Nanobody substitutions against 7,8-dihydroneopterin aldolase

The target, 7,8-dihydroneopterin aldolase from Alphaproteobacteria: MAPKARSSRAAPQNLRRVFIRDLTLEAQIGIYPKERKRPQRVIVSIDMMVKEDRRPHGDEIAGVVSYEEAVHVAEAIASSGHINLVETLAERVAEACLKDRRVVSVRVRVEKPDIFRQAAGVGVEIERKRPGAARPERR

The starting nanobody: DVQLQASGGGSVQAGGSLRLSCVASQNISEFQSTGWYRQVPGSQRERVALILFNRPIYAGSVEGRFTISRDNAKNSIYLQMNNLKPEDSAVYYCRAIRREIYWGQGTQVTVSS

In silico complex, binder last:
Amino acid sequence: MAPKARSSRAAPQNLRRVFIRDLTLEAQIGIYPKERKRPQRVIVSIDMMVKEDRRPHGDEIAGVVSYEEAVHVAEAIASSGHINLVETLAERVAEACLKDRRVVSVRVRVEKPDIFRQAAGVGVEIERKRPGAARPERR
Amino acid sequence: DVQLQASGGGSVQAGGSLRLSCVASQNISEFQSTGWYRQVPGSQRERVALILFNRPIYAGSVEGRFTISRDNAKNSIYLQMNNLKPEDSAVYYCRAIRREIYWGQGTQVTVSS
């Protein structure tokens, strides 16, 4: 019997990692008084695990998940008004990335590089997955 | 180090037009984002228009009236402002982003009714 009924029909899908590393944005973010007065630099990293299309993409942009769209989404969220917590910015970016059904999971890191001079930056990193999707591979 | 020089501000009556220019000291194709912000006294700077990965983005209040463009050969970013309204009066700043955020000096735009 050539086909492995369970294994071949339920085999793990090939996943592609699509990422943006250290995107510089400007955001009005934080709860400290001076953070409420003016925007600050934030560094956003996005790492998406994406289901590969079984058809060849034919070297066409329309056939793949676009990191450029993720950049535009992050910019729009960062500039949407005052945000109290870096966690909130990260959550909104993750939720927006998951609106594309091809994205099975996303990791988002948000850093404030200028708020605490003894550190290169402070922030959070979150990981979110589509309900029922396989967990992202751990490193 | 990046220097940005903004110019083209002035006074105009409502319904008029102005064109702002910003000249960069380095090749503008190397920046992930270039664009224009504006500020009225007592308020925070607000985004007017920017080019992010070659796609223009506009604030809703200026969409259809303003056009951002750039000329890589002249290292320049432009903002064509048409059908100006008194609420467009502000100091306009150009901004560029690579790893750091760079601001030009402001140029005043004043629109009288």
């Amino acid at each position: 019997m050539a086909p492995k009924a369970r294994s071949s029909r339920a085999a793990p899908q090939n996943l592609r990692r699509v990422f943006i590393r250290d995107l510089t944005l400007e955001a009005q973010i934080g709860i400290y008084p001076k953070e409420r007065k003016r925007p600050q630099r934030v560094i956003v990293s996005i790492d998406m695990m994406v289901k590969e299309d079984r058809r060849p993409h034919g070297d066409e942009i329309a056939g793949v998940v676009s990191y450029e769209e993720a950049v535009h989404v992050a910019e729009a969220i960062a500039s949407s008004g005052h945000i109290n917590l870096v966690e909130t910015l990260a959550e909104r970016v993750a939720e927006a990335c998951l609106k594309d059904r091809r994205v099975v999971s996303v990791r988002v890191r948000v850093e404030k590089p200028d708020i605490f001079r003894q550190a290169a930056g402070v922030g959070v990193e979150i990981e979110r997955k589509r309900p029922g999707a396989a967990r992202p591979e751990r490193r | 180090d990046v220097q940005l020089q903004a110019s083209g501000g002035g006074s105009v009556q409502a319904g008029g037009s102005l064109r702002l220019s910003c000249v960069a000291s380095q090749n503008i194709s190397e920046f992930q984002s270039t664009g224009w912000y504006r500020q009225v006294p007592g308020s925070q700077r607000e985004r007017v228009a920017l080019i992010l990965f070659n796609r223009p983005i506009y604030a809703g209040s200026v969409e259809g009236r303003f056009t951002i463009s750039r000329d890589n050969a002249k290292n320049s970013i432009y903002l064509q402002m048409n059908n100006l309204k008194p609420e467009d009066s502000a100091v306009y700043y150009c901004r560029a982003i690579r790893r750091e955020i760079y601001w030009g000096q402001g140029t005043q735009v004043t629109v009288s009714s």

The site combined a helix face, carrying the target's E68, E69, V71, H72 and E75, with strands carrying T24, E26 and R41. The binder's CDR2 lay against the helix and its CDR3 against the strands, while its framework reached E75, Q28, R36 and K37. Residues are numbered sequentially along each chain, without an antibody scheme. All structures and changes in binding came from computation, not from measurement. Each candidate was built on the working design, the best so far, and compared with it.

1. The I57->L/R98->F variant was predicted to bind far worse, and was dropped. The binder's I57 in CDR2 had rested against the target's H72, while R98 in CDR3 only grazed T24. The variant had no reliable placement on the target. Either the reshaped aliphatic side chain or the new aromatic ring could have been responsible.

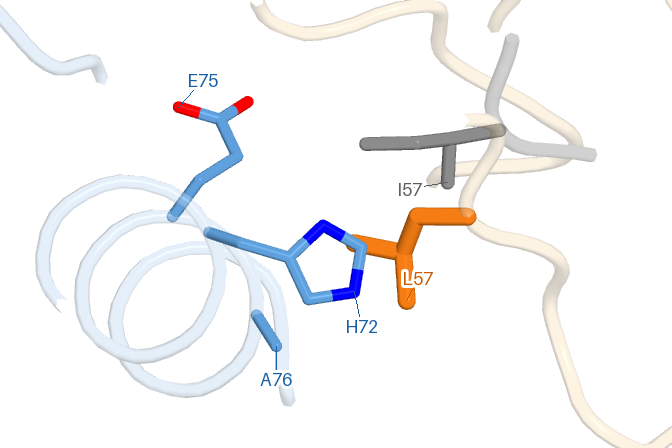
Close-up of I57->L near the target's H72, E75 and A76, with the old side chain gray, the new one orange and target residues blue. In every panel, a dashed line is a polar contact in that particular model; the discussion ignores those that don't recur across predictions.

2. Predicted affinity after Q32->P stood far below that of the working design. The binder's Q32 in CDR1 had hydrogen-bonded to the backbone of the target's T24. Proline cannot supply a glutamine's hydrogen bonds and also restricts the loop, either of which might explain why no convincing complex emerged. Q32 stayed.

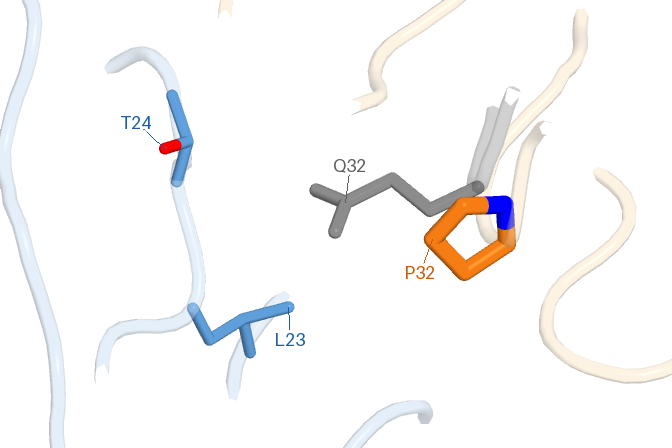
Q32->P beside the target's L23 and T24.

3. Compared with the working design, the binder carrying R98->T showed a predicted gain in affinity, and it became the new working design. Both side chains made only glancing contact with the target's T24, so the contacts do not explain the gain. A shorter, uncharged residue may simply have suited CDR3 better.

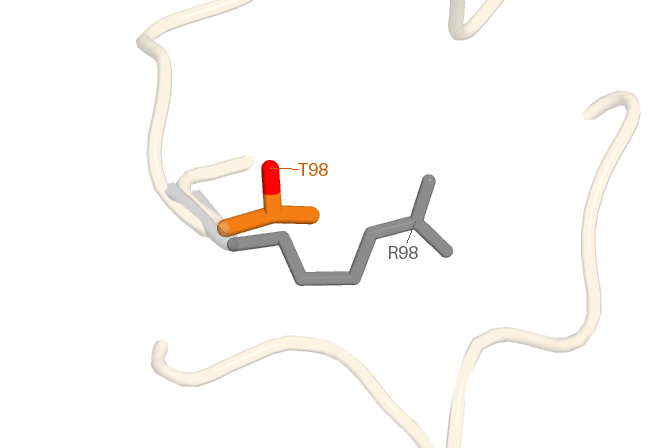
R98->T, with no target residue close enough to be drawn.

4. Basically, L50->I left predicted binding about where it was. The binder's L50 in CDR2 had just brushed the target's E75, whereas isoleucine packed against it, and the framework's Q44 gained a hydrogen bond to the target's Q28. These additions brought no clear benefit, and L50 was retained.

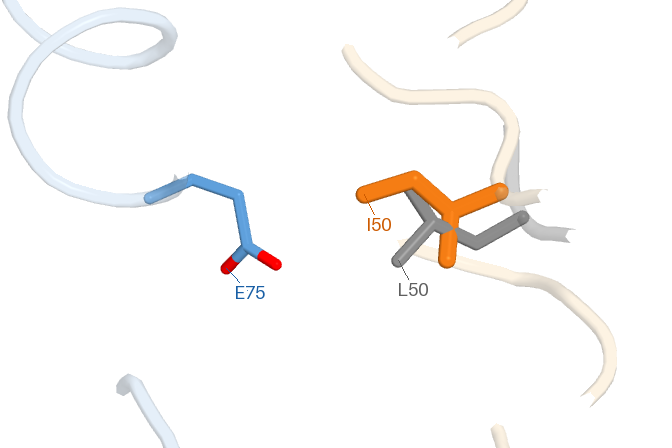
L50->I next to the target's E75.

5. The R99->Y variant was modelled as binding far worse, and was set aside. The binder's R99 in CDR3 had formed backbone hydrogen bonds with the target's T24 and R41. Tyrosine has the same backbone groups, yet the variant found no dependable fit. Its ring may have disturbed the loop shape that brought those groups into place.

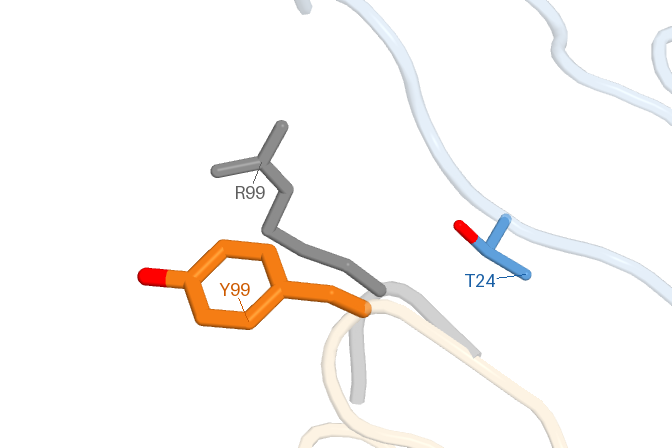
R99->Y near the target's T24, with the variant laid onto the earlier design's pose.

6. After I97->P, expected affinity fell far beneath that of the working design, so I97 remained. This CDR3 isoleucine had packed against the target's T24, and with proline the binder could not be placed with confidence. Proline offers less nonpolar reach and has no backbone NH, so both the packing and the local fold may have suffered.

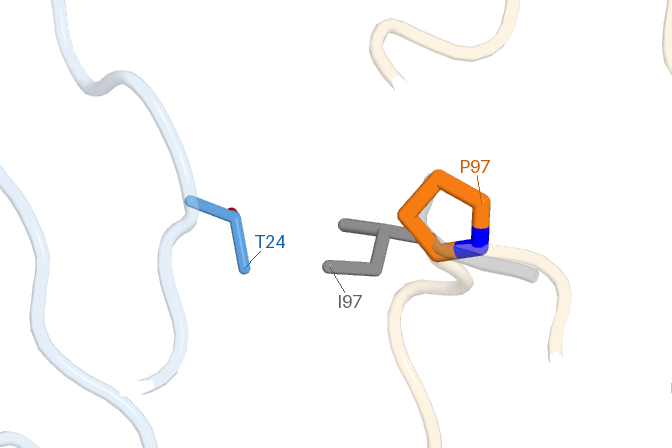
I97->P by the target's T24, with the variant superimposed on the earlier design's pose.

7. The binder carrying F53->L/P56->A showed a predicted gain over the working design, and both CDR2 substitutions were carried forward. F53 had lain against the target's E68, V71 and H72, and leucine kept only the first two contacts. Neither proline nor alanine at 56 touched the target steadily, and the binder's R55 lost its hydrogen bond to H72. Contacts alone therefore do not account for the gain. A smaller side chain or a freer backbone might have helped, but neither substitution can take the credit alone.

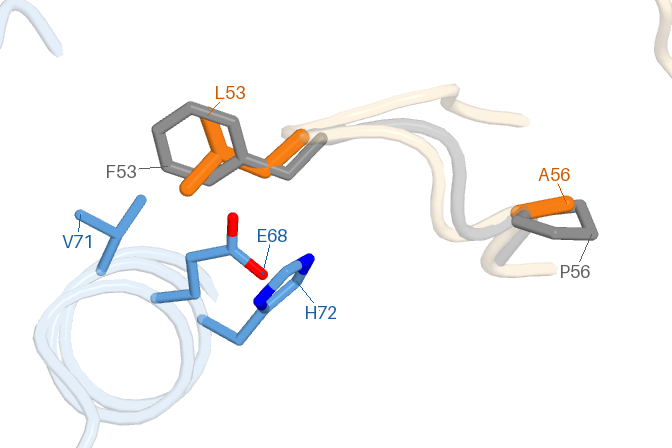
F53->L/P56->A with the target's E68, V71 and H72.

8. In essence, E100->D moved predicted binding neither up nor down. Glutamate and aspartate at this CDR3 position both formed a salt bridge with the target's R41. The pairing evidently tolerated a side chain one carbon shorter, but the working design kept E100.

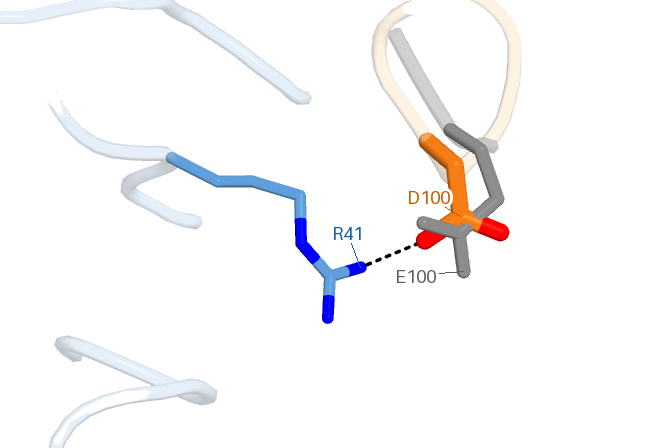
E100->D opposite the target's R41.

9. The I101->S variant was expected to bind far more weakly, and was discarded. The binder's I101 in CDR3 had packed against the target's E26 and R41, while the serine variant gave no trustworthy complex. Charged residues have nonpolar stems that a hydrophobic partner can cover, and serine was probably too small and polar for that role.

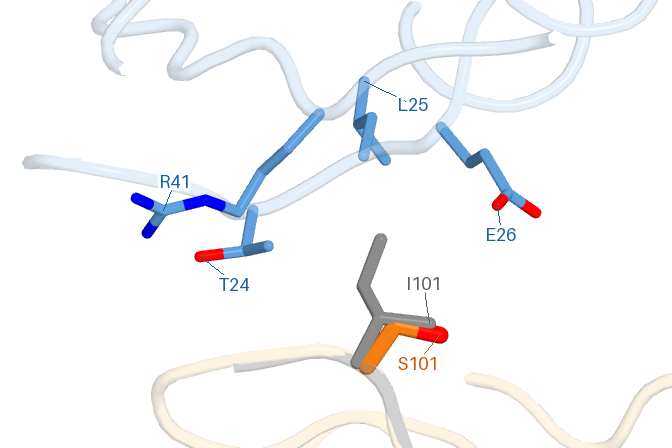
I101->S near the target's T24, L25, E26 and R41, with the variant laid onto the earlier design's pose.

10. Computed affinity after L53->F/R99->Y stood far below that of the working design, which was kept. The binder's L53 had packed on the target's E68 and V71, and R99 had made backbone hydrogen bonds with T24 and R41. The variant had no reliable binding arrangement. Phenylalanine at 53 had been compatible with earlier complexes, whereas R99->Y alone was very damaging in candidate 5, making tyrosine the likelier cause.

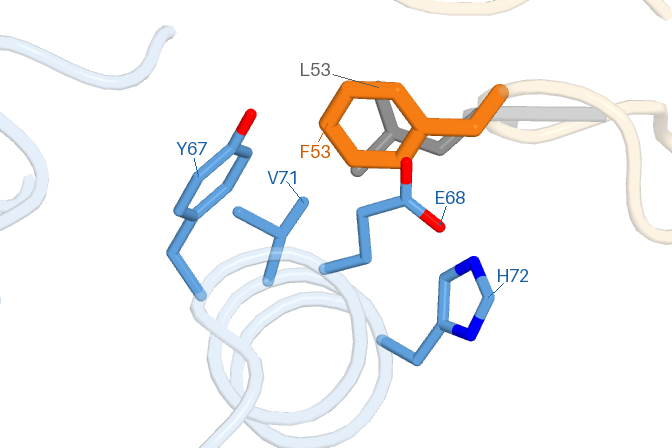
L53->F beside the target's Y67, E68, V71 and H72.

11. Relative to the working design, the binder carrying L50->N/R55->N showed a large predicted loss of affinity, and was not kept. In CDR2, L50 had by now settled against the target's E75, while R55 formed a salt bridge with E69 and lay against H72. No credible complex was obtained. Asparagine removed nonpolar surface at one position and charge and reach at the other, but their shares in the loss could not be separated.

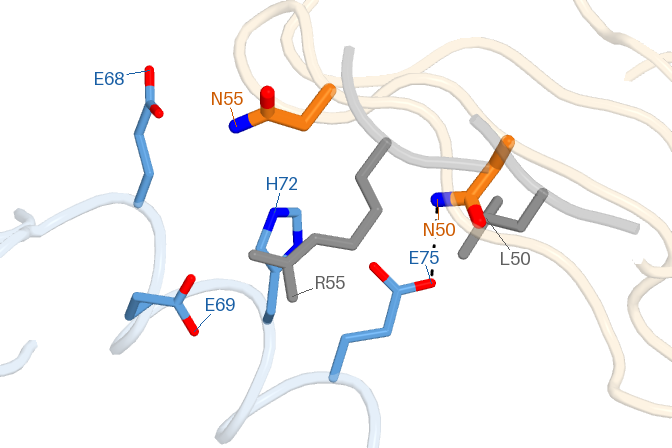
L50->N/R55->N with the target's E68, E69, H72 and E75.

12. Put simply, R95->A pushed predicted binding sharply downward, and R95 stayed. This arginine at the base of the binder's CDR3 had formed a salt bridge with the target's E26. Alanine has neither the length nor the charge to do so, a plausible reason why the variant lacked a dependable placement.

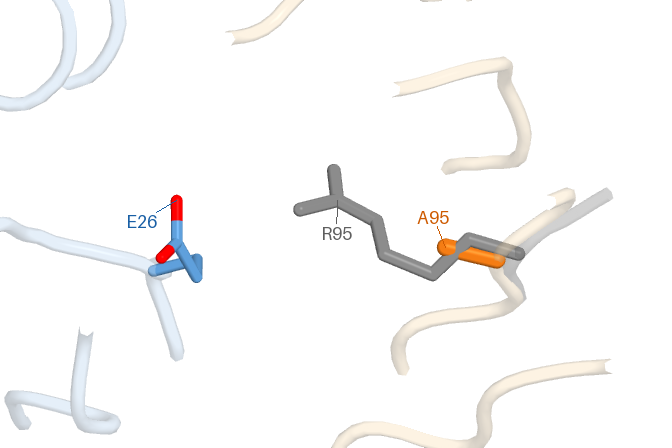
R95->A across from the target's E26.

13. The R99->W variant was predicted to bind far worse, and was dropped. In place of the binder's backbone hydrogen bonds with the target's T24 and R41, there was no convincing interface to inspect. Together with the tyrosine results, this suggested that the position needed arginine's flexibility or charge, or could not accommodate a ring.

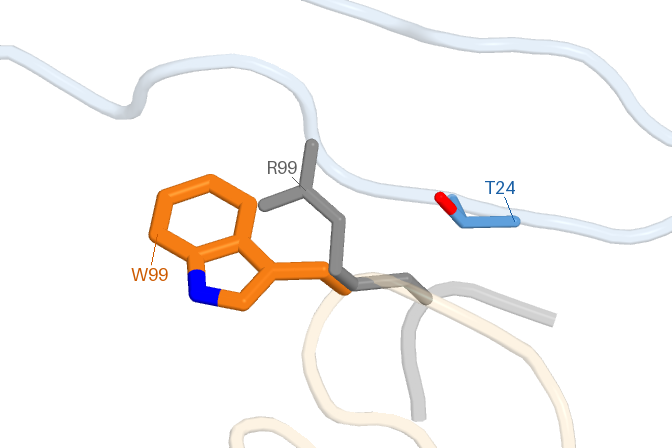
R99->W close to the target's T24.

14. With L52->F, modelled affinity lay far below that of the working design, so leucine was retained. The binder's L52 in CDR2 had packed against the target's V71, H72 and E75 and made a backbone hydrogen bond with H72. The variant could not be positioned reliably, perhaps because a rigid ring was too bulky so close to the helix.

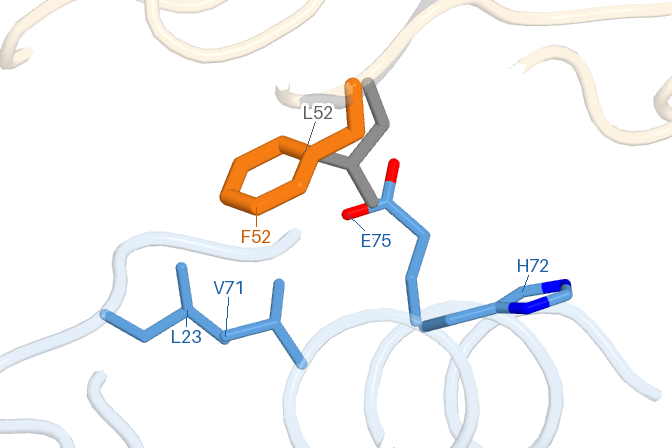
L52->F among the target's L23, V71, H72 and E75.

15. Against the working design, the binder carrying R95->Y showed a steep loss of predicted affinity, and was set aside. Tyrosine could not reproduce the salt bridge with the target's E26, and no trustworthy complex resulted. Since small and large neutral replacements both fared badly, positive charge was probably what mattered here.

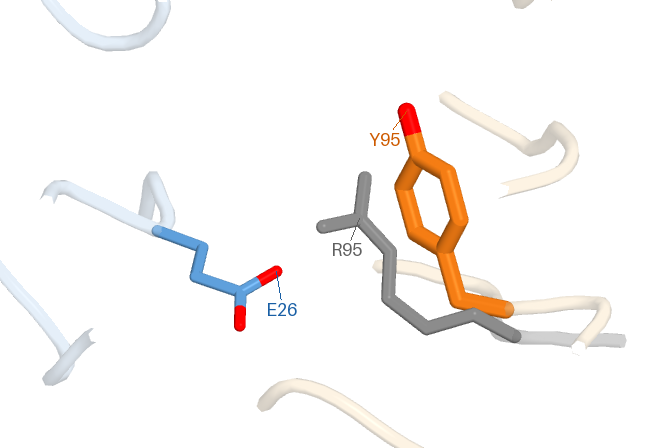
R95->Y facing the target's E26.

16. Basically, L52->V pushed predicted binding upward, and it entered the working design. Valine still packed against the target's H72 and E75, but gave up the V71 contact and the backbone hydrogen bond with H72. The binder's S33 gained a hydrogen bond to E75, Q44 packed on Q28, and R47 exchanged its salt bridge with E75 for a hydrogen bond to the backbone of A76. The binder's R99 and E100 lost their backbone hydrogen bond and salt bridge, respectively, with R41. The smaller side chain may have let the nanobody settle differently against the helix, consistent with the poor result for phenylalanine.

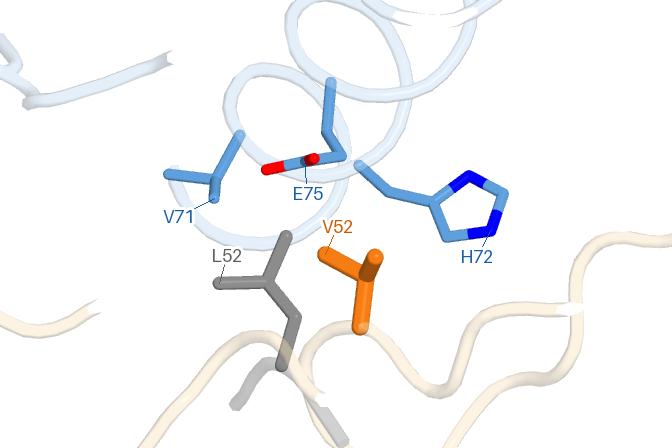
L52->V against the target's V71, H72 and E75.

The best design overall was candidate 16, carrying L52->V/F53->L/P56->A/R98->T. It was predicted to bind far better than the start, although its modelled interface was only moderately confident.

Its sequence: DVQLQASGGGSVQAGGSLRLSCVASQNISEFQSTGWYRQVPGSQRERVALIVLNRAIYAGSVEGRFTISRDNAKNSIYLQMNNLKPEDSAVYYCRAITREIYWGQGTQVTVSS

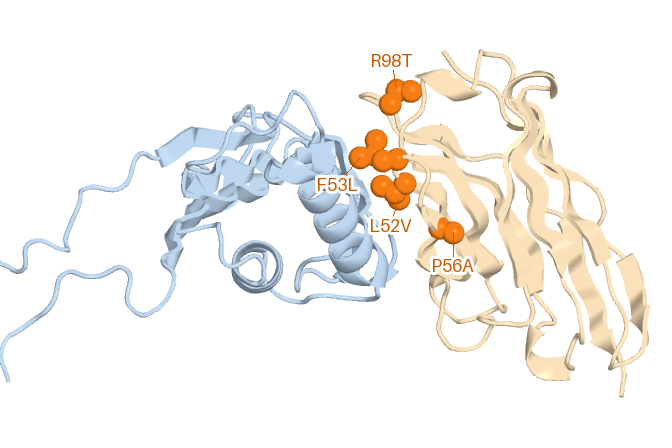
The whole final complex, with the target pale blue, the binder pale orange and side chains that differ from the start as orange spheres.

Along the target's strands, the predictions favored arginine at binder position 95, which ultimately paired with both E26 and the helix's E75. They also favored isoleucines at 97 and 101 to cover T24, L25, E26 and R41, arginine at 99 with its backbone bonded to T24, and threonine over arginine at 98. Either acidic residue served at 100, and its salt bridge was absent from the best design.

Against the helix, they favored compact aliphatic side chains: valine at binder position 52 on H72 and E75, leucine at 53 on E68 and V71 (alongside alanine at 56), and leucine or isoleucine at 50 on E75. The binder's R55 paired with E69 and its I57 covered H72 and A76, though neither was tested alone. The changes to avoid, by these predictions, were proline at 32 or 97, aromatic rings at 52 or 99, serine at 101, and neutral replacements for R95.